The target is a DNA-binding protein from Actinomycetes, and the sequence may be only one domain of it. The binder is an antibody Fv, a VH paired with a VL.

Target sequence: MSKSLSTGQLSERWERSPRWIAEQAKAGAIPGAWKLGHLWRFLEADIEAHELAQAVGSNIFELSDQAQRRRTA

Starting design: VH: EVQLQQSGAELVRAGSSVKMSCKASGYTFTDFDMNWVKQRPGQGLEWIGYIDPDDDFIKYNEKFKGKTTLTVDKSSSTAYMQLRSLTSEDSAVYFCARDDYTNSNSDGNYWGQGTTLTVSS VL: DISMTQGTSSLSARLGDRVTISCRASQDIGKFLNWYQQKPDGTVSLLIYYASKLQSGVPSRFSGSGSGTDYSLTISTLEQEDIATYFCQQDYKDPLTFGGGTKLEIK

Here is the predicted structure of the unmutated complex.
């Protein structure tokens, strides 16, 4: 069972307005986002993976190696 | 037609509490956040916070966190704001405003007519 | 907190004039900038969102522009009904914050 976040929960987590979150989701910039009716939902596992990728992205060479080593199926 | 109908003007004494309402109609109440905004006479606008009626998530402007309580009643499609420990600084017009950030759509923003609060002595 | 500065608190212009109202954010807000109109009777409505997108039902004489920290609202041909106070508001990061407003009068 996957845990999901609301736009408000992600807004607080990322310290951005709910509108910013929704615009990123609409643009396809947030992996694991989907619409449940009018509402956006975000799979927490995908959010965590996204956060990890952003955190190590400052060194493109080093990030690529680390991301590949941590990949699972 | 989307409408936000706010409760009537209030005249209250300092130190007391007040609870004002914002009744929504013309849309699915739980689909949109409800924001509250303060405007003191002749002044600009201050964002108080919002409540998501779907999951009851609330975000307060830190300035208002100890002053305000936001709630909703889904069965009546009504949002409430309570202000406590009233002072003259709380005399203002208070607006509710619906925001449609989930669709990022131009058709999502509506404001109530405002509730005037006057705090005496 | 992101502060929003409207450099002009009051502006007078003639009917038919092109009017520009400016707004500056204390940091880059990525075009997450709204413009609101408050009529003399107190009625507030959204005019522009995301810096340049026109709210449904708003006359095309209104337009918005800007990026980063600098934004503006333009009324191409001022009409009597445009007498109002105009507020910018950032919608980038909580707490949401408003500019101090620009009161527009017709001379």

Residues are numbered sequentially along each chain. The site on the target combines helical residues (T7 to E12 and P18 to K26), the loop residues E15, R16 and S17 between them, and a strand edge at L39 and W40 beside H38. It is mixed in character: R16, R19 and K26 are basic, E12, E15 and E23 are acidic, and P18, W20, L39 and W40 offer nonpolar surface. Both the structures and the binding effects below are computed; none has been measured.

Each design is compared with the parent sequence, meaning the best version reached by that point.

### Design 1: VH S104D, VH D107Y, VL D94T

This design scores far above the parent sequence in predicted binding, so all three mutations carry forward. In CDR-H3, S104 hydrogen-bonds target E23, while D104 forms a salt bridge with target K26. D107 has no steady contact, but Y107 packs against target R19. In CDR-L3, residue 94 makes only glancing contact either way. The new acid opposite a lysine probably helps, though the three effects are not separated.

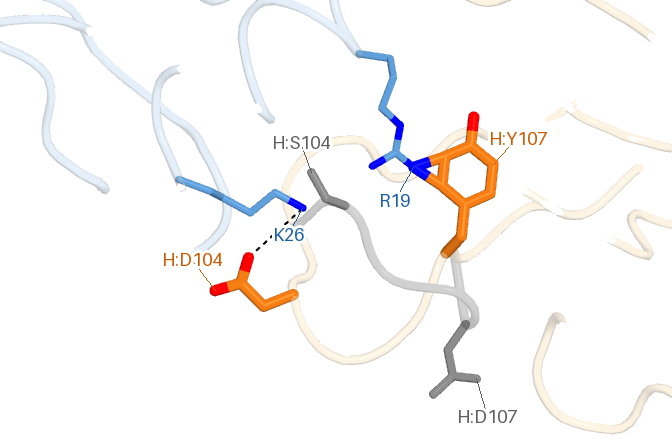
VH S104D and D107Y near target R19 and K26, with the old binder laid onto the new pose; old side chains are gray, new ones orange and target residues blue. Here and below, any dashes link polar atoms that lie close in one sampled model; the text goes by what most predictions agree on, which may be fewer bonds.

### Design 2: VH Y101F, VL Y92L

Predicted binding is far weaker, and the parent sequence stands. In CDR-H3, Y101 packs on target P18 and R19; F101 keeps only R19. In CDR-L3, Y92 hydrogen-bonds target R16 and packs on R16 and W20. L92 keeps the packing and the backbone bonds to S17 but loses the bond to R16, as a side chain with no polar group would. VH T102 also loses its bond to the H38 backbone, and a new salt bridge from VH K59 to target E12 does not make up the difference.

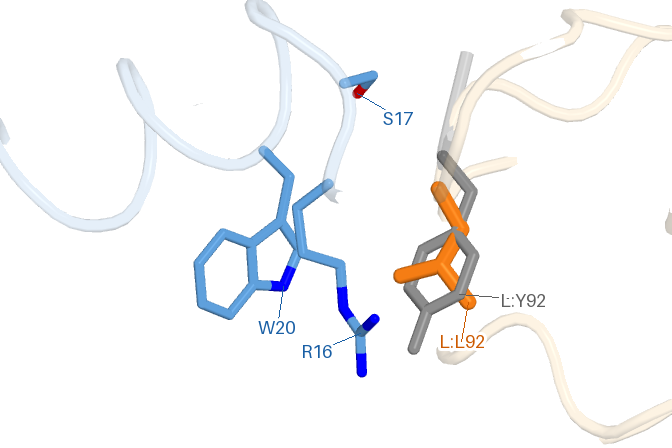
VL Y92L beside target R16, S17 and W20.

### Design 3: VH Y107E, VL F32Y, VL T94D

The trio is predicted to impair binding severely and is not kept. In the parent sequence, VH Y107 packs on target R19, and F32 in CDR-L1 lies against R19, W20 and E23. The model finds no reliable placement for the mutated design, so its new contacts cannot be read. An added acid near R19 might have been expected to help, so the contacts leave this result unexplained.

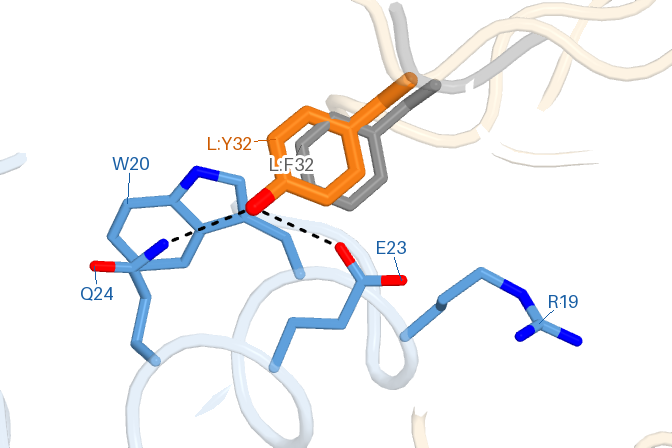
VL F32Y with target R19, W20, E23 and Q24.

### Design 4: VH F57D, VH T102F, VH Y107E

This design scores far below the parent sequence, which is retained. F57 in CDR-H2 packs on target G8, Q9 and E12. T102 in CDR-H3 hydrogen-bonds the H38 backbone and packs on H38 and W40. Again the model settles on no trustworthy pose. One likely problem is D57, which gives up aromatic surface and sets a negative charge near acidic E12, but its share of the loss is not isolated.

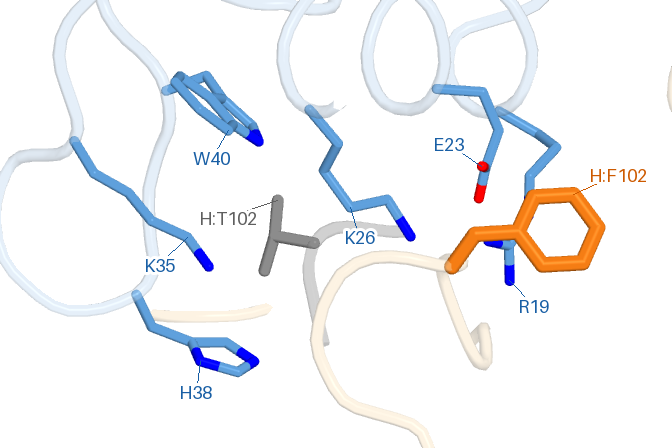
VH T102F laid onto the earlier design's pose, with target R19, E23, K26, K35, H38 and W40.

### Design 5: VL D91V, VL Y92R

Predicted binding drops sharply, and neither mutation is adopted. Both residues sit in CDR-L3. D91 packs on target R19 and hydrogen-bonds S17 through its backbone; Y92 engages R16, S17 and W20. The mutated design has no dependable pose. Charge offers a plausible reason: valine removes the acid beside R19, and arginine brings a positive charge towards R16.

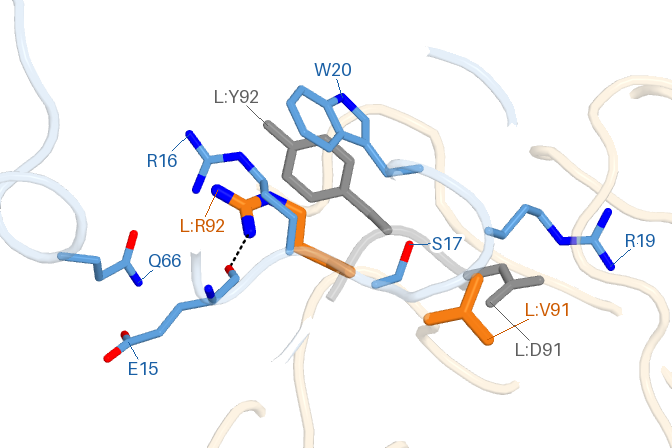
VL D91V and Y92R with target E15, R16, S17, R19, W20 and Q66.

### Design 6: VL F32Y, VL Y92H

Binding is predicted to be far weaker, so the parent sequence remains. F32 packs on target R19, W20 and E23, next to the R16 and W20 surface covered by Y92. The model cannot place this pair with confidence. Histidine has a smaller ring than tyrosine and may cover W20 less well, but this design alone cannot say which mutation matters.

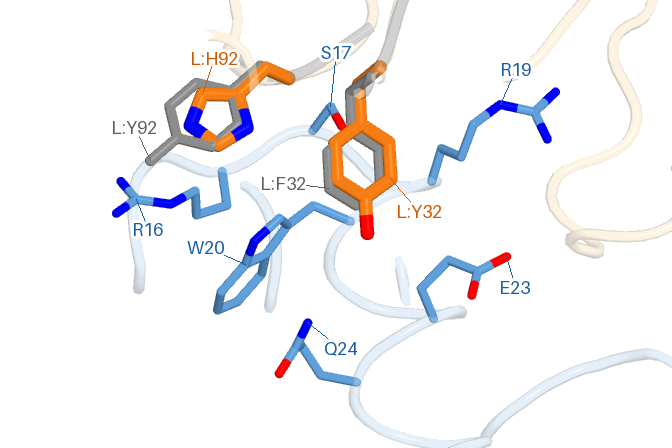
VL F32Y and Y92H with target R16, S17, R19, W20, E23 and Q24.

### Design 7: VH D31E, VH Y107Q, VL K93R

This design scores level with the parent sequence, and its mutations are not carried forward. In CDR-H1, E31 packs on target H38 just as D31 does. Q107 swaps contact with R19 for contact with H38. In CDR-L3, residue 93 stays a positive charge close to target R16, an unfavorable pairing that arginine does nothing to relieve. Two of the three mutations preserve charge, which probably explains why so little changes.

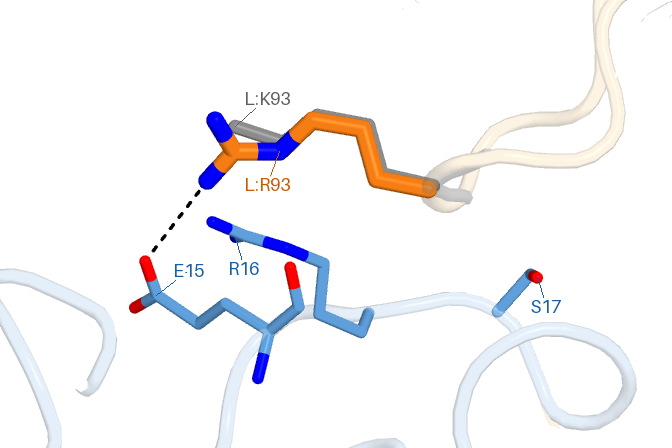
VL K93R near target E15, R16 and S17.

### Design 8: VH D54E, VH T102N, VH N103S

Predicted binding is stronger, and the three mutations join the parent sequence. In CDR-H2, E54 packs on target L39 as D54 did. In CDR-H3, N102 keeps its hydrogen bonds to K35 and the H38 backbone but gives up packing on W40. N103 only grazes H38, whereas S103 gains a backbone hydrogen bond to K26. That added bond may contribute, though the design does not test it alone.

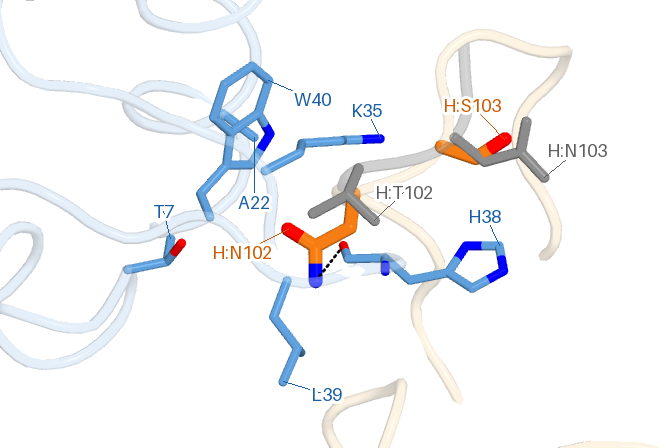
VH T102N and N103S with target T7, A22, K35, H38, L39 and W40.

### Design 9: VH Y101L, VL Y92H

This pair is predicted to impair binding badly, and the parent sequence is unchanged. Y101 now packs on target T7, P18, R19 and A22; L101 reaches only P18 and R19. H92 still packs on R16 and keeps one backbone bond to S17, but loses W20 and the side-chain bond to R16. The backbone bond from VH S103 to K26 disappears too. Smaller side chains at both positions probably leave target surface uncovered.

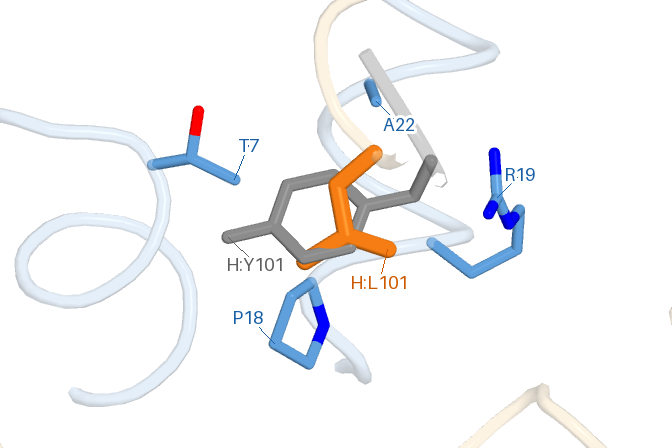
VH Y101L with target T7, P18, R19 and A22.

### Design 10: VH Y50H, VL F32H, VL Y92L

The design falls far below the parent sequence and is set aside. Y50 in CDR-H2 packs on target P18, while F32 and Y92 cover the R16, R19 and W20 region. All three mutations reduce aromatic or nonpolar bulk, a likely handicap here. No confident placement emerges, so the individual losses cannot be traced.

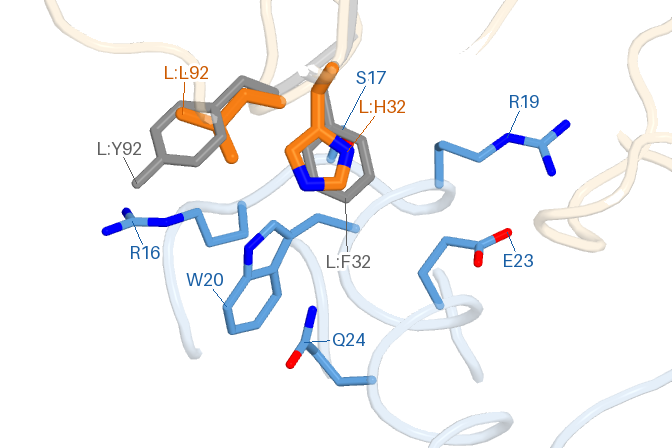
VL F32H and Y92L laid onto the earlier design's pose, with target R16, S17, R19, W20, E23 and Q24.

### Design 11: VH Y50A, VH D104E, VL F32W

Predicted binding is far weaker, and none of the three is kept. A50 loses the contact with target P18. E104 gains a salt bridge with K35, where D104 only brushes K26, and W32 packs on the same R19, W20 and E23 as F32. VH K59 gains packing on G8, while VL Y92 loses a backbone bond to S17. The missing bulk at position 50 is the likeliest weakness, but it is not tested alone.

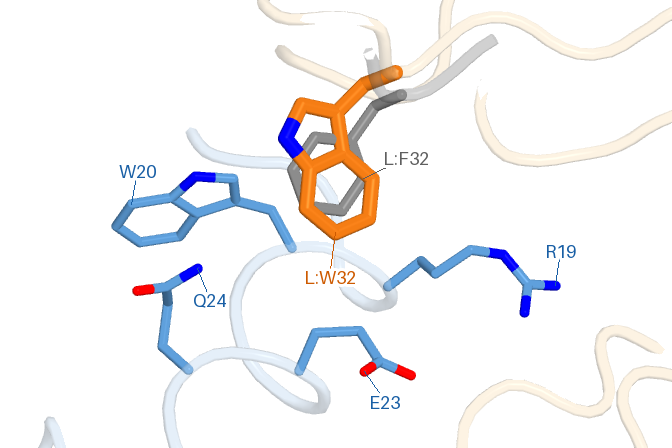
VL F32W with target R19, W20, E23 and Q24.

### Design 12: VH D52A, VH S106D

This design is predicted to improve binding, so both mutations enter the parent sequence. Neither residue 52 in CDR-H2 nor residue 106 in CDR-H3 has a steady target contact, before or after. The one listed gain is a hydrogen bond from nearby VH D55 to target S6. Whether that bond accounts for the improvement is unclear; the direct contacts do not explain it.

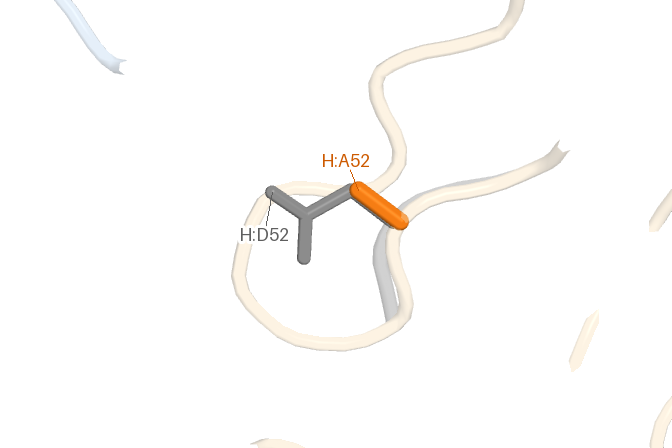
VH D52A, with no target residue close enough to be drawn.

### Design 13: VH D100W, VL D91F

Predicted binding falls steeply, and the parent sequence holds. D100 in CDR-H3 does not touch the target steadily. D91 forms a salt bridge with target R19 and a backbone hydrogen bond to S17. Phenylalanine cannot supply the negative charge, a probable cost, but the bulky W100 arrives at the same time and the model gives no reliable pose.

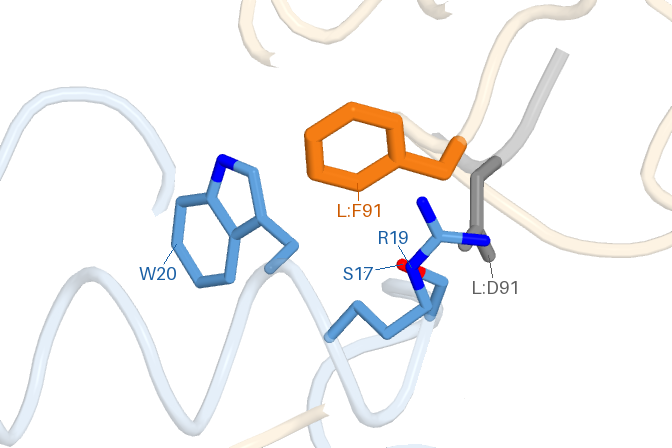
VL D91F with target S17, R19 and W20.

### Design 14: VH K59V, VH N105F, VH Y107W

The design scores far below the parent sequence and is dropped. K59 in CDR-H2 makes a salt bridge with target E12; V59 merely grazes G8. Residue 105 has no steady contact in either form, while W107 gains packing on R19. The VH D55 bond to S6 and a VL Y92 backbone bond to S17 are also lost. Losing the positive charge opposite E12 probably hurts, although the mutations are not separated.

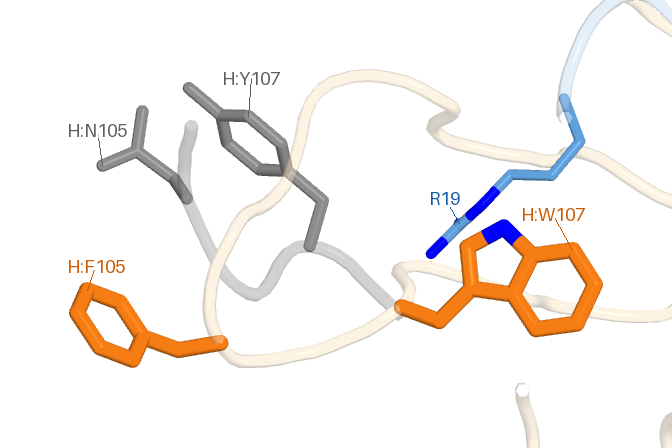
VH N105F and Y107W near target R19, with the old binder laid onto the new pose.

### Design 15: VH D31N, VH E54Y, VH D55N

Predicted binding is essentially unchanged, and the parent sequence is retained. N31 still packs on target H38, and Y54 still packs on L39. N55 only grazes S6, where D55 forms a hydrogen bond. Similar packing at 31 and 54 may be enough to hold the balance, which suggests that the bond to S6 is not essential.

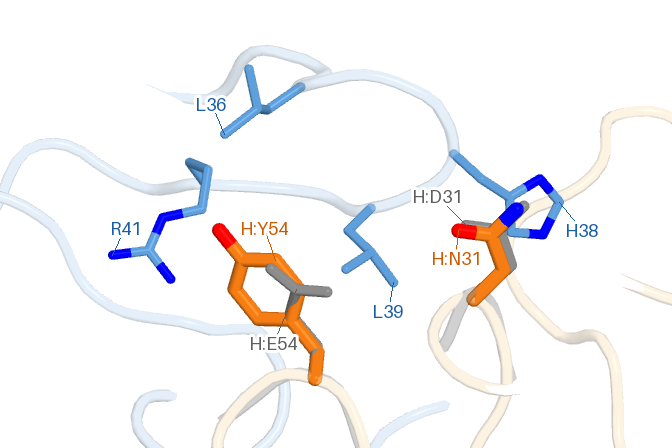
VH D31N and E54Y with target L36, H38, L39 and R41.

### Design 16: VH D104G, VL F32Y

This one performs about as well as the parent sequence in prediction, and its mutations are not adopted. G104 makes a backbone hydrogen bond to target K26, which D104 only brushes. Y32 keeps the packing on R19, W20 and E23 and adds a hydrogen bond to Q24. VH N102 gains packing on L39, while VL Y92 loses a backbone bond to S17. Gains and losses may simply offset each other.

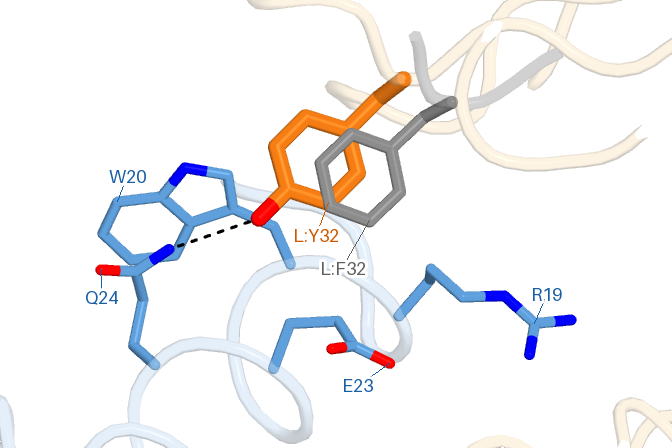
VL F32Y with target R19, W20, E23 and Q24.

### Design 17: VH Y101W, VH N102M, VL D91Y

Binding is predicted to be much weaker, and the parent sequence stays as it was. Y101 packs on target T7, P18, R19 and A22, N102 touches H38, L39 and W40 lightly, and D91 pairs with R19. The model offers no confident pose. Y91 lacks the acid's charge, and W101 may be too large for its place, but the causes remain entangled.

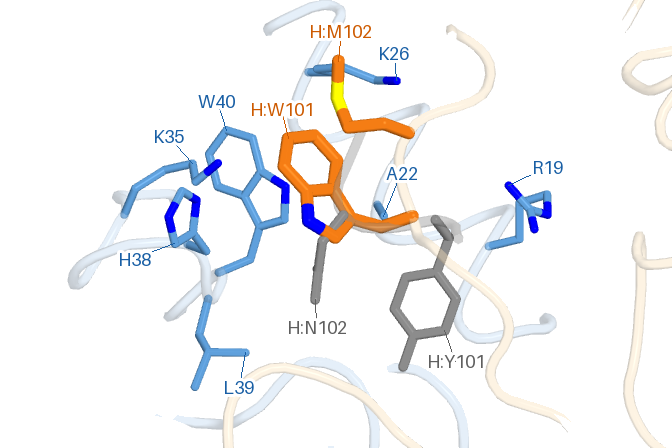
VH Y101W and N102M laid onto the earlier design's pose, with target R19, A22, K26, K35, H38, L39 and W40.

### What this target wants from a binder

The best design is the parent sequence established by design 12, and its predicted binding is far stronger than that of the starting design.

Final design: VH: EVQLQQSGAELVRAGSSVKMSCKASGYTFTDFDMNWVKQRPGQGLEWIGYIAPEDDFIKYNEKFKGKTTLTVDKSSSTAYMQLRSLTSEDSAVYFCARDDYNSDNDYGNYWGQGTTLTVSS VL: DISMTQGTSSLSARLGDRVTISCRASQDIGKFLNWYQQKPDGTVSLLIYYASKLQSGVPSRFSGSGSGTDYSLTISTLEQEDIATYFCQQDYKTPLTFGGGTKLEIK

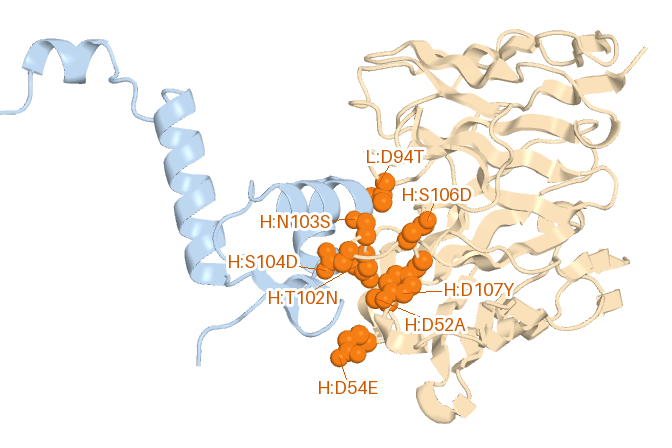
The whole final complex, with the target pale blue, the binder pale orange and the side chains that differ from the start shown as orange spheres.

The predictions favor an aromatic, hydrogen-bonding side chain at VL 92, where tyrosine serves target R16 and W20. Leucine, histidine and arginine there all appear in much weaker designs, always with other mutations. Tyrosine also looks best at VH 101, against T7, P18, R19 and A22: phenylalanine, leucine and tryptophan all accompany large losses. VL 91 favors an acid facing R19, since valine, phenylalanine and tyrosine all coincide with poor predictions.

In CDR-H2, the evidence is thinner but points to keeping tyrosine at 50 for P18, an aromatic at 57 for G8, Q9 and E12, and a positive charge at 59 for E12. VL 32 wants an aromatic ring; tyrosine is tolerated there in design 16, so it is not clearly to blame in designs 3 and 6.

Other positions are more forgiving. VH 31, 54 and 55 accept changes that leave predicted binding level, as does VL 93 with arginine. VH 104 accepts glycine in the later parent sequence, so its acid is not indispensable. VH 107 tolerates glutamine, but glutamate appears in two much weaker designs.

The predictions advise against shrinking the aromatics at the center of the interface, removing the acid opposite R19, or placing a positive charge near R16. Because every design combines mutations, these remain working preferences rather than proven rules.